# Mutations in a minibinder against a DUF4143 domain

The starting design was a 73-residue helical minibinder that lay against a largely helical surface of its target, a DUF4143 domain-containing protein from Bacillota. All structures and changes in binding described here were computed, not measured.

Target sequence: MEYMCKAMLINKADRYDVRGKRILNGKYKYYLTDLGLGQIKNVGKRPQLGAYLENIVYNELLSCGYDVKVGNLERAEIDFIATRFNEKIYIQVAYMLTDENVIDREFGAYEGIMDNYPKYVLSMDKFDFSQNGIIHKNVIDWLCEQKS

Starting design: PKPLAKQLLAIMFEIGNDEVTMIGLIMLANPRKMEEGADKALNELKNADGPKAKEAKKGLRELKKEVKEAKKQ

In silico complex, binder last:
């Protein structure tokens, strides 16, 4: 992994203990620097579509100048904690919000975070699932807004 | 991103082909890959028929033309 990071093939994201307000040393999550179109042939081998979408969002956040960490909580993971200057946002990514269990997991992850920084759930759903001060956005719309 | 790419990705998603959907998302996220992505999506759809597949193929060909025209400027 370290060799591949130095070759700019993989980015590693620090894991951040949200409650303890500290980086978790030696615990990383890895993202491909470039989701090449050749890798799509391997989607037929059925890796999770959510993982590919998560990596797309990660790469977009980096391209917008964010520093990105993965949030750790007692019972949940926050996909991204993205910071830039004095800006901080939280992002959860799901391919589809298919049932109440998925919805509860994605939105419920935020229950341990008491600050007022914006909290998002991104998915392919067109229906607005926003709730409890957490903003749901269609990921196509989100990507288009970042590029403008 | 152009409105055509956004509309096209919605149609590609409705086809229900996961590979085509991911190609579309990569194209949207990485505009430099739009021409290559359109070619790969057209290849994935070459044996698909039906109104949505025909609409997507037409849109992909139109997108390629727009990307090539933009490169001339």
């Amino acid at each position: 992994m370290e060799y591949m990071c130095k070759a700019m093939l993989i980015n590693k994201a620090d894991r951040y203990d949200v409650r303890g307000k500290r980086i978790l040393n030696g615990k990383y999550k890895y993202y491909l620097t470039d989701l090449g179109l050749g890798q799509i042939k391997n989607v037929g081998k059925r890796p999770q579509l959510g993982a590919y979408l998560e990596n797309i969002v990660y790469n977009e956040l980096l391209s917008c100048g964010y520093d990105v960490k993965v949030g750790n909580l007692e019972r949940a993971e926050i996909d991204f904690i993205a910071t830039r200057f004095n800006e901080k946002i939280y992002i959860q990514v799901a391919y589809m919000l298919t049932d109440e269990n998925v919805i509860d997991r994605e939105f419920g992850a935020y229950e341990g975070i008491m600050d007022n920084y914006p909290k998002y759930v991104l998915s392919m759903d067109k229906f607005d699932f926003s709730q409890n001060g957490i903003i749901h956005k269609n990921v196509i719309d989100w990507l288009c807004e970042q590029k403008s | 991103p152009k409105p055509l790419a956004k509309q096209l990705l919605a149609i590609m998603f409705e086809i229900g082909n996961d590979e085509v959907t991911m190609i579309g998302l990569i194209m949207l996220a990485n505009p430099r890959k739009m021409e290559e992505g359109a070619d790969k999506a057209l290849n994935e759809l070459k044996n698909a028929d039906g109104p949505k597949a025909k609409e997507a193929k037409k849109g992909l060909r139109e997108l390629k033309k727009e990307v090539k025209e933009a490169k001339k400027q």

The binder's second helix supplied most of the nonpolar contact, with Met22, Ile23, Leu25, Ile26 and Leu28 covering a surface that included target Leu37, Ile40, Tyr52, Met124 and Ile140. In its first helix, Leu9 and Phe13 added further packing, while Lys6 and Glu14 formed salt bridges with target Asp141 and Lys126, respectively. Binder Lys33 reached from a loop to target Asp34, and the third helix rested on target Leu37.

## Alanine 10 to glutamate

Predicted affinity rose when alanine 10 was mutated to glutamate. In the binder's first helix, alanine had only grazed target Lys126, whereas the longer, acidic side chain formed a salt bridge with it, replacing the one from binder Glu14. Binder Asp18 also gained a hydrogen bond to target Tyr95. These gains apparently outweighed the like charge of target Asp141 nearby, and the mutant became the current lead.

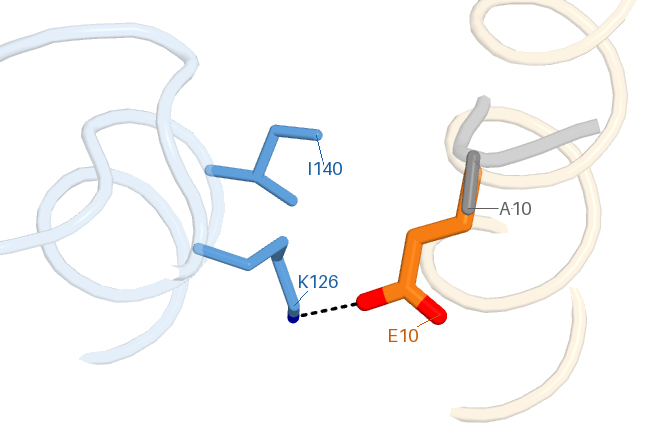
Alanine 10 to glutamate beside target Lys126 and Ile140, with the old side chain gray, the new one orange and target residues blue. Each close-up shows one of several predicted models, with close polar atoms joined by dashes; the text goes by what most predictions agree on, which may be fewer bonds.

## Lysine 6 to methionine

Mutating lysine 6 to methionine gave a design that ranked worse than the current lead. Methionine kept this first-helix position against target Cys144 and added contact with target Ile140, but the salt bridge to target Asp141 disappeared, as did the hydrogen bond from binder Asp18. The added packing probably could not repay the lost charge pair.

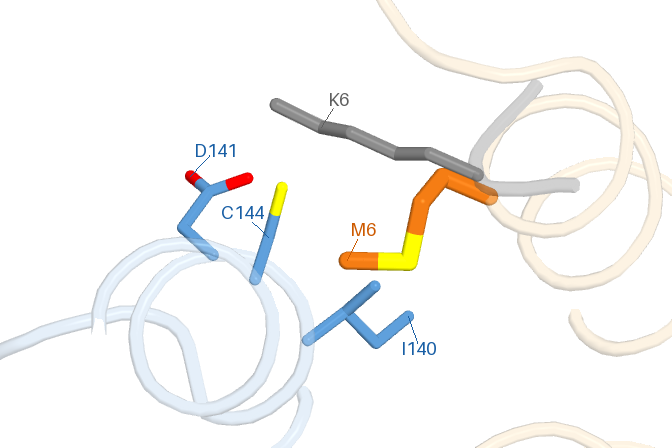
Lysine 6 to methionine, with target Ile140, Asp141 and Cys144.

## Glycine 37 to arginine

With glycine 37 changed to arginine, the design was far less likely to bind, by the model. Glycine, in the binder's third helix, had lightly brushed target Leu37. The mutant could not be placed reliably on the target, so its contacts were unknown; a long, charged side chain may simply have lacked room.

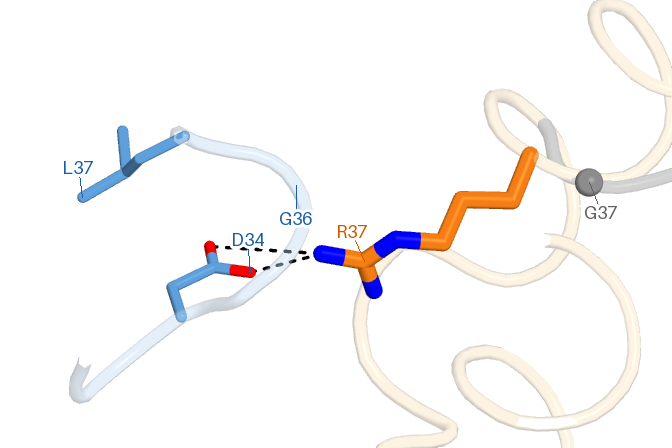
Glycine 37 to arginine, near target Asp34, Gly36 and Leu37.

## Leucine 25 to glutamate

The mutation of leucine 25 to glutamate sharply decreased predicted affinity. Leucine had extended from the binder's second helix onto target Met124, and with glutamate no dependable bound arrangement emerged. A likely reason was the cost of taking a charged group out of water and into a nonpolar interface.

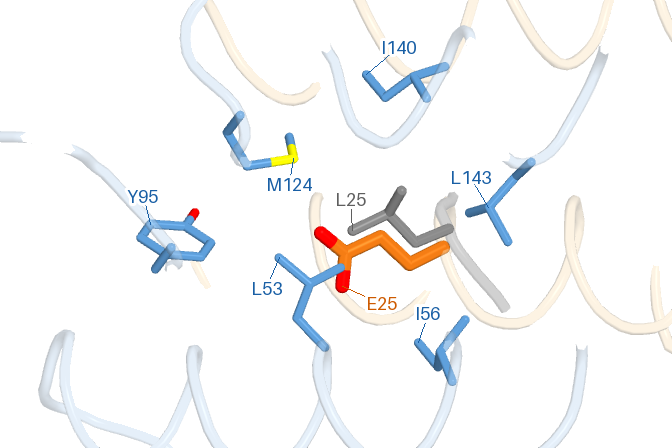
Leucine 25 to glutamate, among target Leu53, Tyr95, Met124 and Ile140.

## Lysine 2 to methionine

The lysine 2 to methionine mutant ranked better. Lysine, at the start of the first helix, had made no lasting contact with the target, but methionine lay against target Lys147. A neutral side chain can pack along a lysine's hydrocarbon stem without charge repulsion, which may explain the gain. Elsewhere, binder Leu25 reached target Leu53, while binder Asp18 and Met22 lost contacts with target Tyr95 and Ile40, respectively. The current lead now carried Met2 and Glu10.

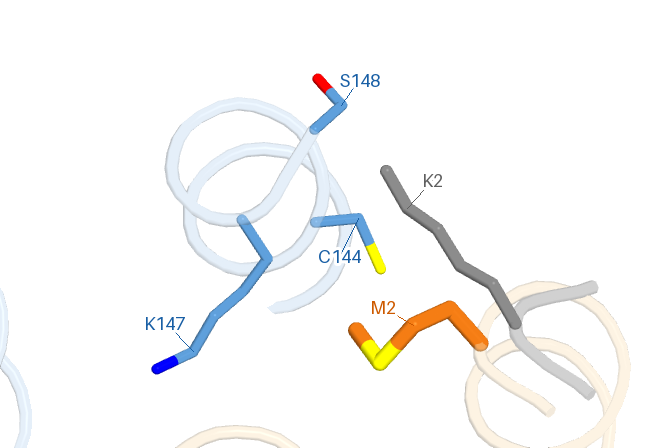
Lysine 2 to methionine, with target Cys144, Lys147 and Ser148.

## Alanine 29 to glycine

Predicted affinity fell on changing alanine 29 to glycine. The backbone hydrogen bond to target Lys147 survived, and binder Met22 and Ile26 even gained packing on target Ile40 and Leu35, so the contacts did not explain the decline. Glycine's flexibility may have weakened the end of the second helix.

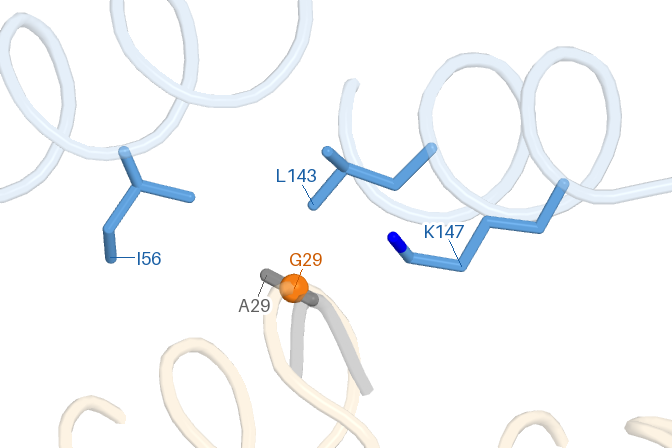
Alanine 29 to glycine, beside target Ile56, Leu143 and Lys147.

## Isoleucine 26 to tyrosine

Mutating isoleucine 26 to tyrosine left predicted affinity about the same. From the second helix, tyrosine kept contact with target Leu37, exchanged target Ile40 for Gly36 and hydrogen-bonded to target Asp34. Some packing appeared elsewhere, but binder Lys33 lost its salt bridge to that same aspartate. Gains and losses seemed to cancel, and the current lead kept Ile26.

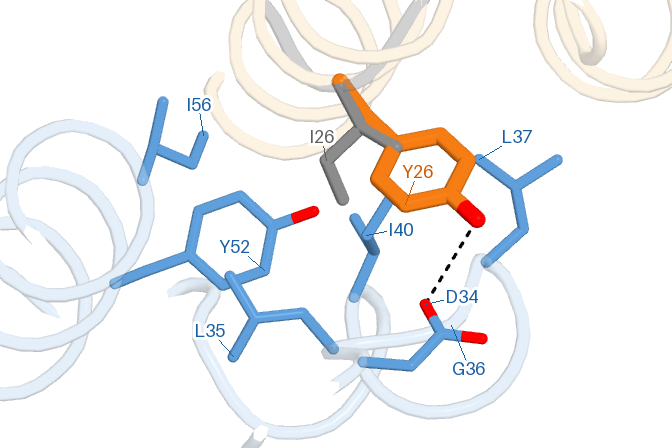
Isoleucine 26 to tyrosine, among target Asp34, Gly36, Leu37 and Ile40.

## Methionine 2 to glutamate

The methionine 2 to glutamate mutant ranked far worse. Glutamate formed no salt bridge with target Lys147, gave up methionine's packing there and only skimmed target Cys144. New polar contacts, from binder Asp18 to target Arg46 and binder Asn30 to target Asp34, did not compensate. Nonpolar contact appeared to matter more here than complementary charge.

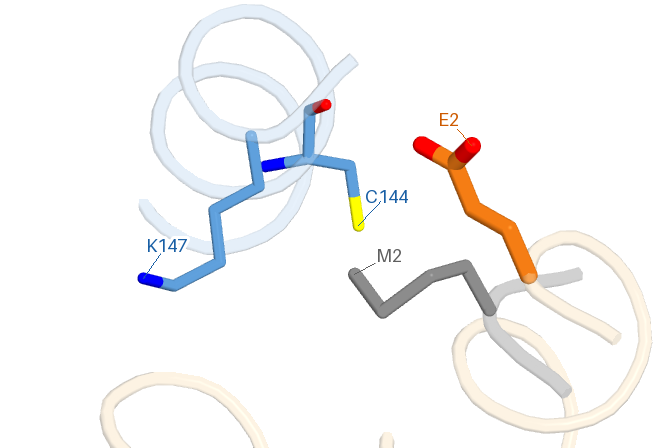
Methionine 2 to glutamate, with target Cys144 and Lys147.

## Leucine 9 to glutamine

Changing leucine 9 to glutamine made binding less likely, by the model. This first-helix position still met target Ile140, although binder Leu28 lost contact with target Leu143. A polar amide was presumably a poorer partner than leucine for the target's hydrocarbon side chain.

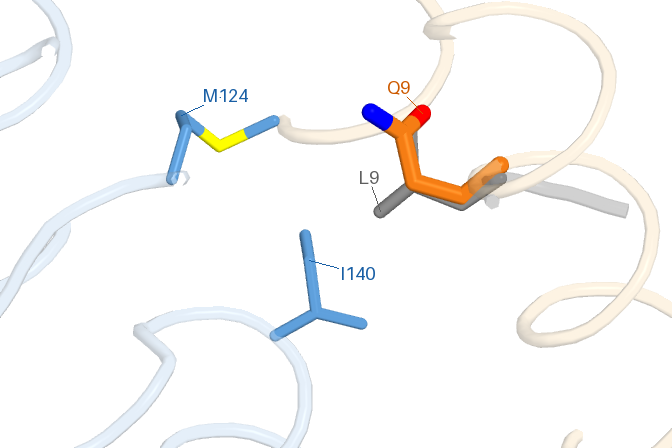
Leucine 9 to glutamine, near target Met124 and Ile140.

## Lysine 6 to tyrosine

Predicted affinity fell steeply with the mutation of lysine 6 to tyrosine. The ring lay on target Cys144 but could not replace the salt bridge to target Asp141, and a new hydrogen bond from binder Asn30 to target Asp34 brought no rescue. As with methionine, the missing charge probably mattered, perhaps compounded here by rigid bulk.

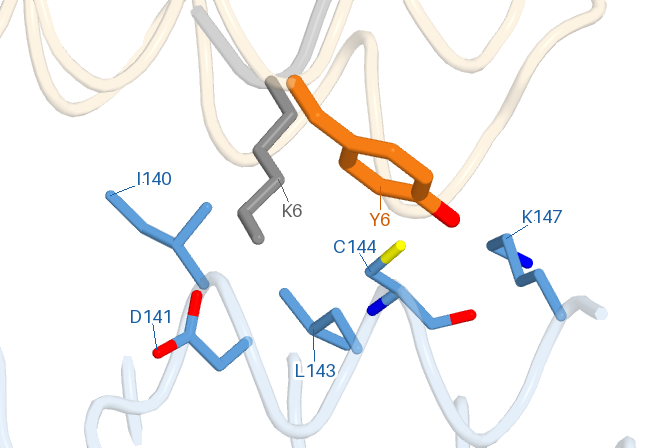
Lysine 6 to tyrosine, among target Ile140, Asp141, Cys144 and Lys147.

## Lysine 33 to valine

The mutation of lysine 33 to valine produced a design that ranked far worse. In the current lead, this loop lysine formed both a salt bridge with target Asp34 and a hydrogen bond to the backbone of target Leu35. Valine's side chain could supply neither, which may be why the model found no convincing placement for the mutant.

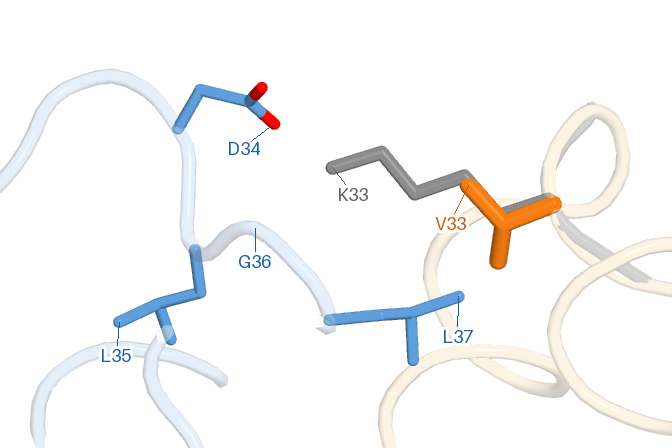
Lysine 33 to valine, overlaid on the current lead's pose beside target Asp34, Leu35, Gly36 and Leu37.

## Glutamate 19 to proline

By the model, the glutamate 19 to proline mutant was much less likely to bind. Glutamate had rested against target Ile40 and Val43, whereas the mutant's position on the target was uncertain. Proline restricts the backbone and lacks an amide hydrogen, so it may have distorted the early part of the binder's second helix.

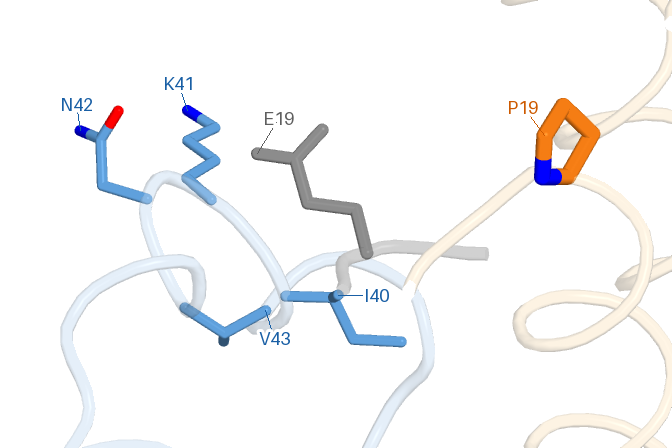
Glutamate 19 to proline, superimposed on the current lead's pose near target Ile40, Lys41, Asn42 and Val43.

## Methionine 2 to glycine

Predicted affinity decreased when methionine 2 was mutated to glycine. Without a side chain, the position lost its hold on target Lys147. Binder Thr21 gained packing on target Tyr95, and binder Glu44 a salt bridge with target Lys41, yet the net loss again suggested that methionine's contact was useful.

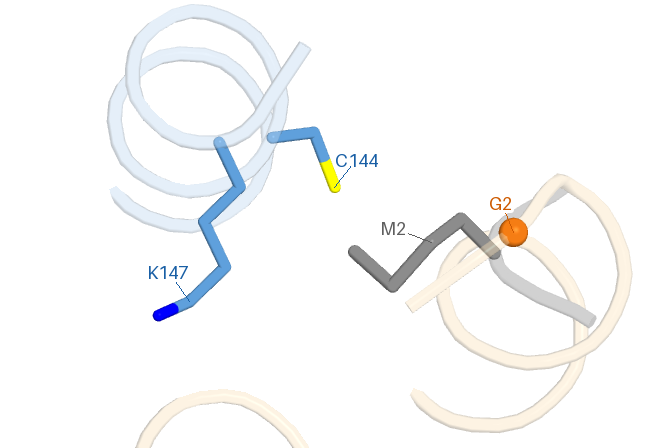
Methionine 2 to glycine, with target Cys144 and Lys147.

## Lysine 6 to isoleucine

The lysine 6 to isoleucine mutant ranked worse. Contact with target Cys144 remained, but the salt bridge to target Asp141 was lost, and binder Met2 parted from target Lys147. Every uncharged replacement at position 6 had fared worse, pointing to the charge pair as lysine's main contribution.

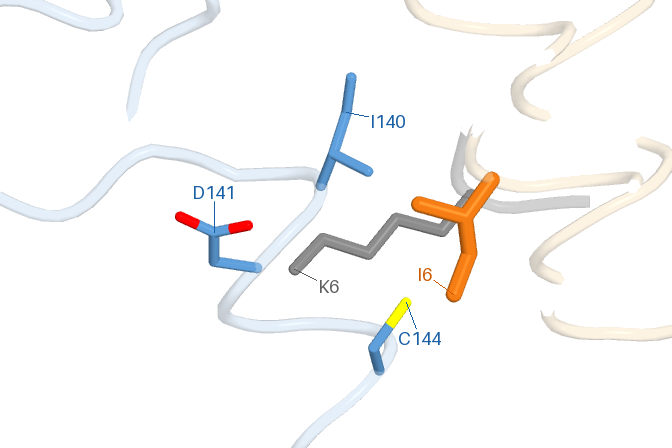
Lysine 6 to isoleucine, beside target Ile140, Asp141 and Cys144.

## Leucine 9 to tryptophan

A large fall in predicted affinity followed the mutation of leucine 9 to tryptophan. Despite its size, tryptophan made only glancing contact with target Ile140, where leucine had packed. Binder Met22 gained contact with target Ile40, but the bulky ring probably could not settle into the space between the first helix and the target.

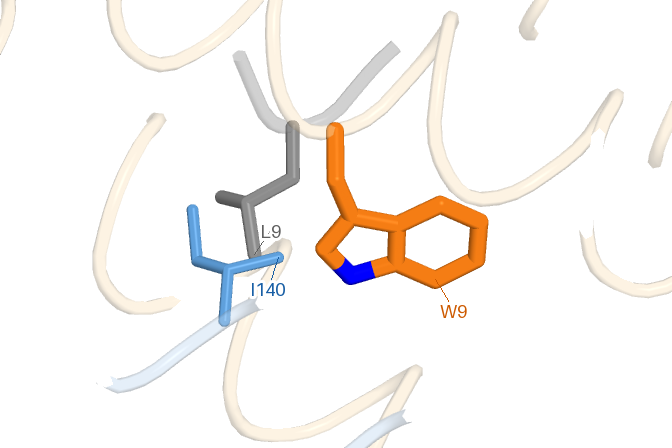
Leucine 9 to tryptophan, with target Ile140.

## Lysine 33 to phenylalanine

Changing lysine 33 to phenylalanine greatly decreased predicted affinity. The ring rested on target Gly36 in place of lysine's polar bonds to target Asp34 and Leu35. Binder Leu25 also left target Met124, while binder Phe13 reached target Tyr95. Together with the valine mutant, this suggested that nonpolar packing could not substitute for the loop's charged amino group.

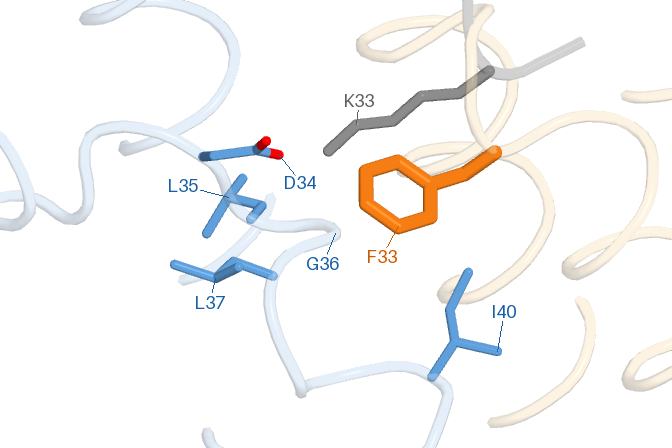
Lysine 33 to phenylalanine, near target Asp34, Leu35, Gly36 and Leu37.

## Leucine 9 to alanine

Predicted affinity increased when leucine 9 was mutated to alanine. Alanine still packed against target Ile140, and binder Glu10 and Leu25 now joined it there, although Leu25 lost target Leu53. Binder Met22 also gained contact with target Tyr95. A small, nonpolar, helix-favoring residue may have let its neighbors close around the target's isoleucine, consistent with the poorer results for polar glutamine and bulky tryptophan. Ala9 joined Met2 and Glu10 in the current lead.

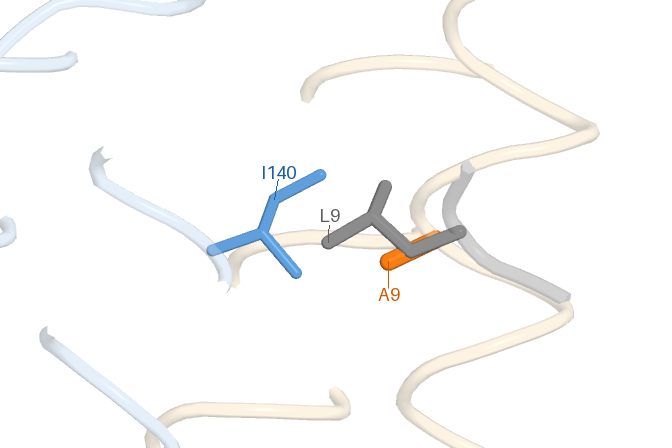
Leucine 9 to alanine, with target Ile140.

## Lysine 40 to arginine

The lysine 40 to arginine mutant ranked about level with the current lead. Both long, positively charged side chains lay against target Leu37 from the third helix, so the exchange apparently changed little. The binder retained Lys40.

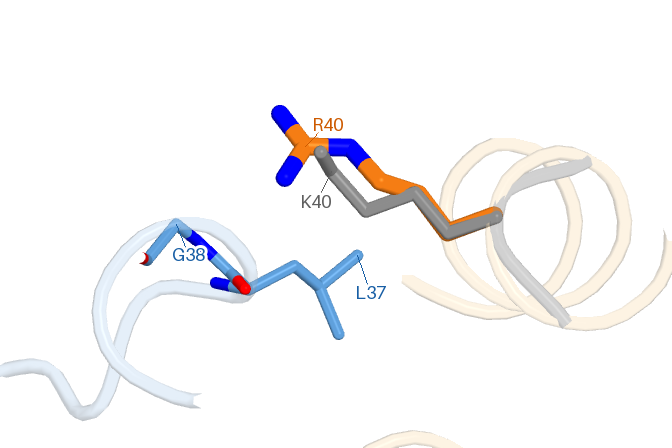
Lysine 40 to arginine, beside target Leu37 and Gly38.

## The final design and what the target favored

The best design combined lysine 2 to methionine, leucine 9 to alanine and alanine 10 to glutamate, all in the first helix. It ranked far better than the starting design, and its interface was predicted with confidence.

Final design: PMPLAKQLAEIMFEIGNDEVTMIGLIMLANPRKMEEGADKALNELKNADGPKAKEAKKGLRELKKEVKEAKKQ

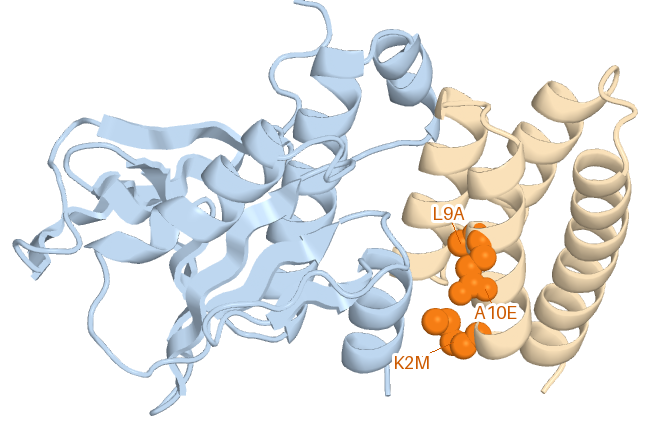
The final complex, with the target pale blue, the binder pale orange and side chains that differ from the start shown as orange spheres.

The predictions favored a nonpolar center on the binder, formed by Phe13, Met22, Ile23, Leu25, Ile26 and Leu28, although only positions 25 and 26 of these were varied. Around it, they favored matched charges: binder Lys6 with target Asp141, binder Glu10 with target Lys126, and binder Lys33 with target Asp34. Binder position 2 did best with a flexible, nonpolar methionine against target Lys147, and position 9 with a small alanine against target Ile140. Tyrosine at binder position 26 and arginine at 40 were tolerated without benefit.

The predictions disfavored uncharged replacements for binder Lys6 or Lys33, glutamate at positions 2 or 25, and a polar or very large side chain at 9. They also argued against proline at 19, glycine at 2 or 29, and arginine in place of Gly37. Overall, the model preferred a binder that covered the target's nonpolar surface with side chains sized to fit and kept these surrounding salt bridges intact.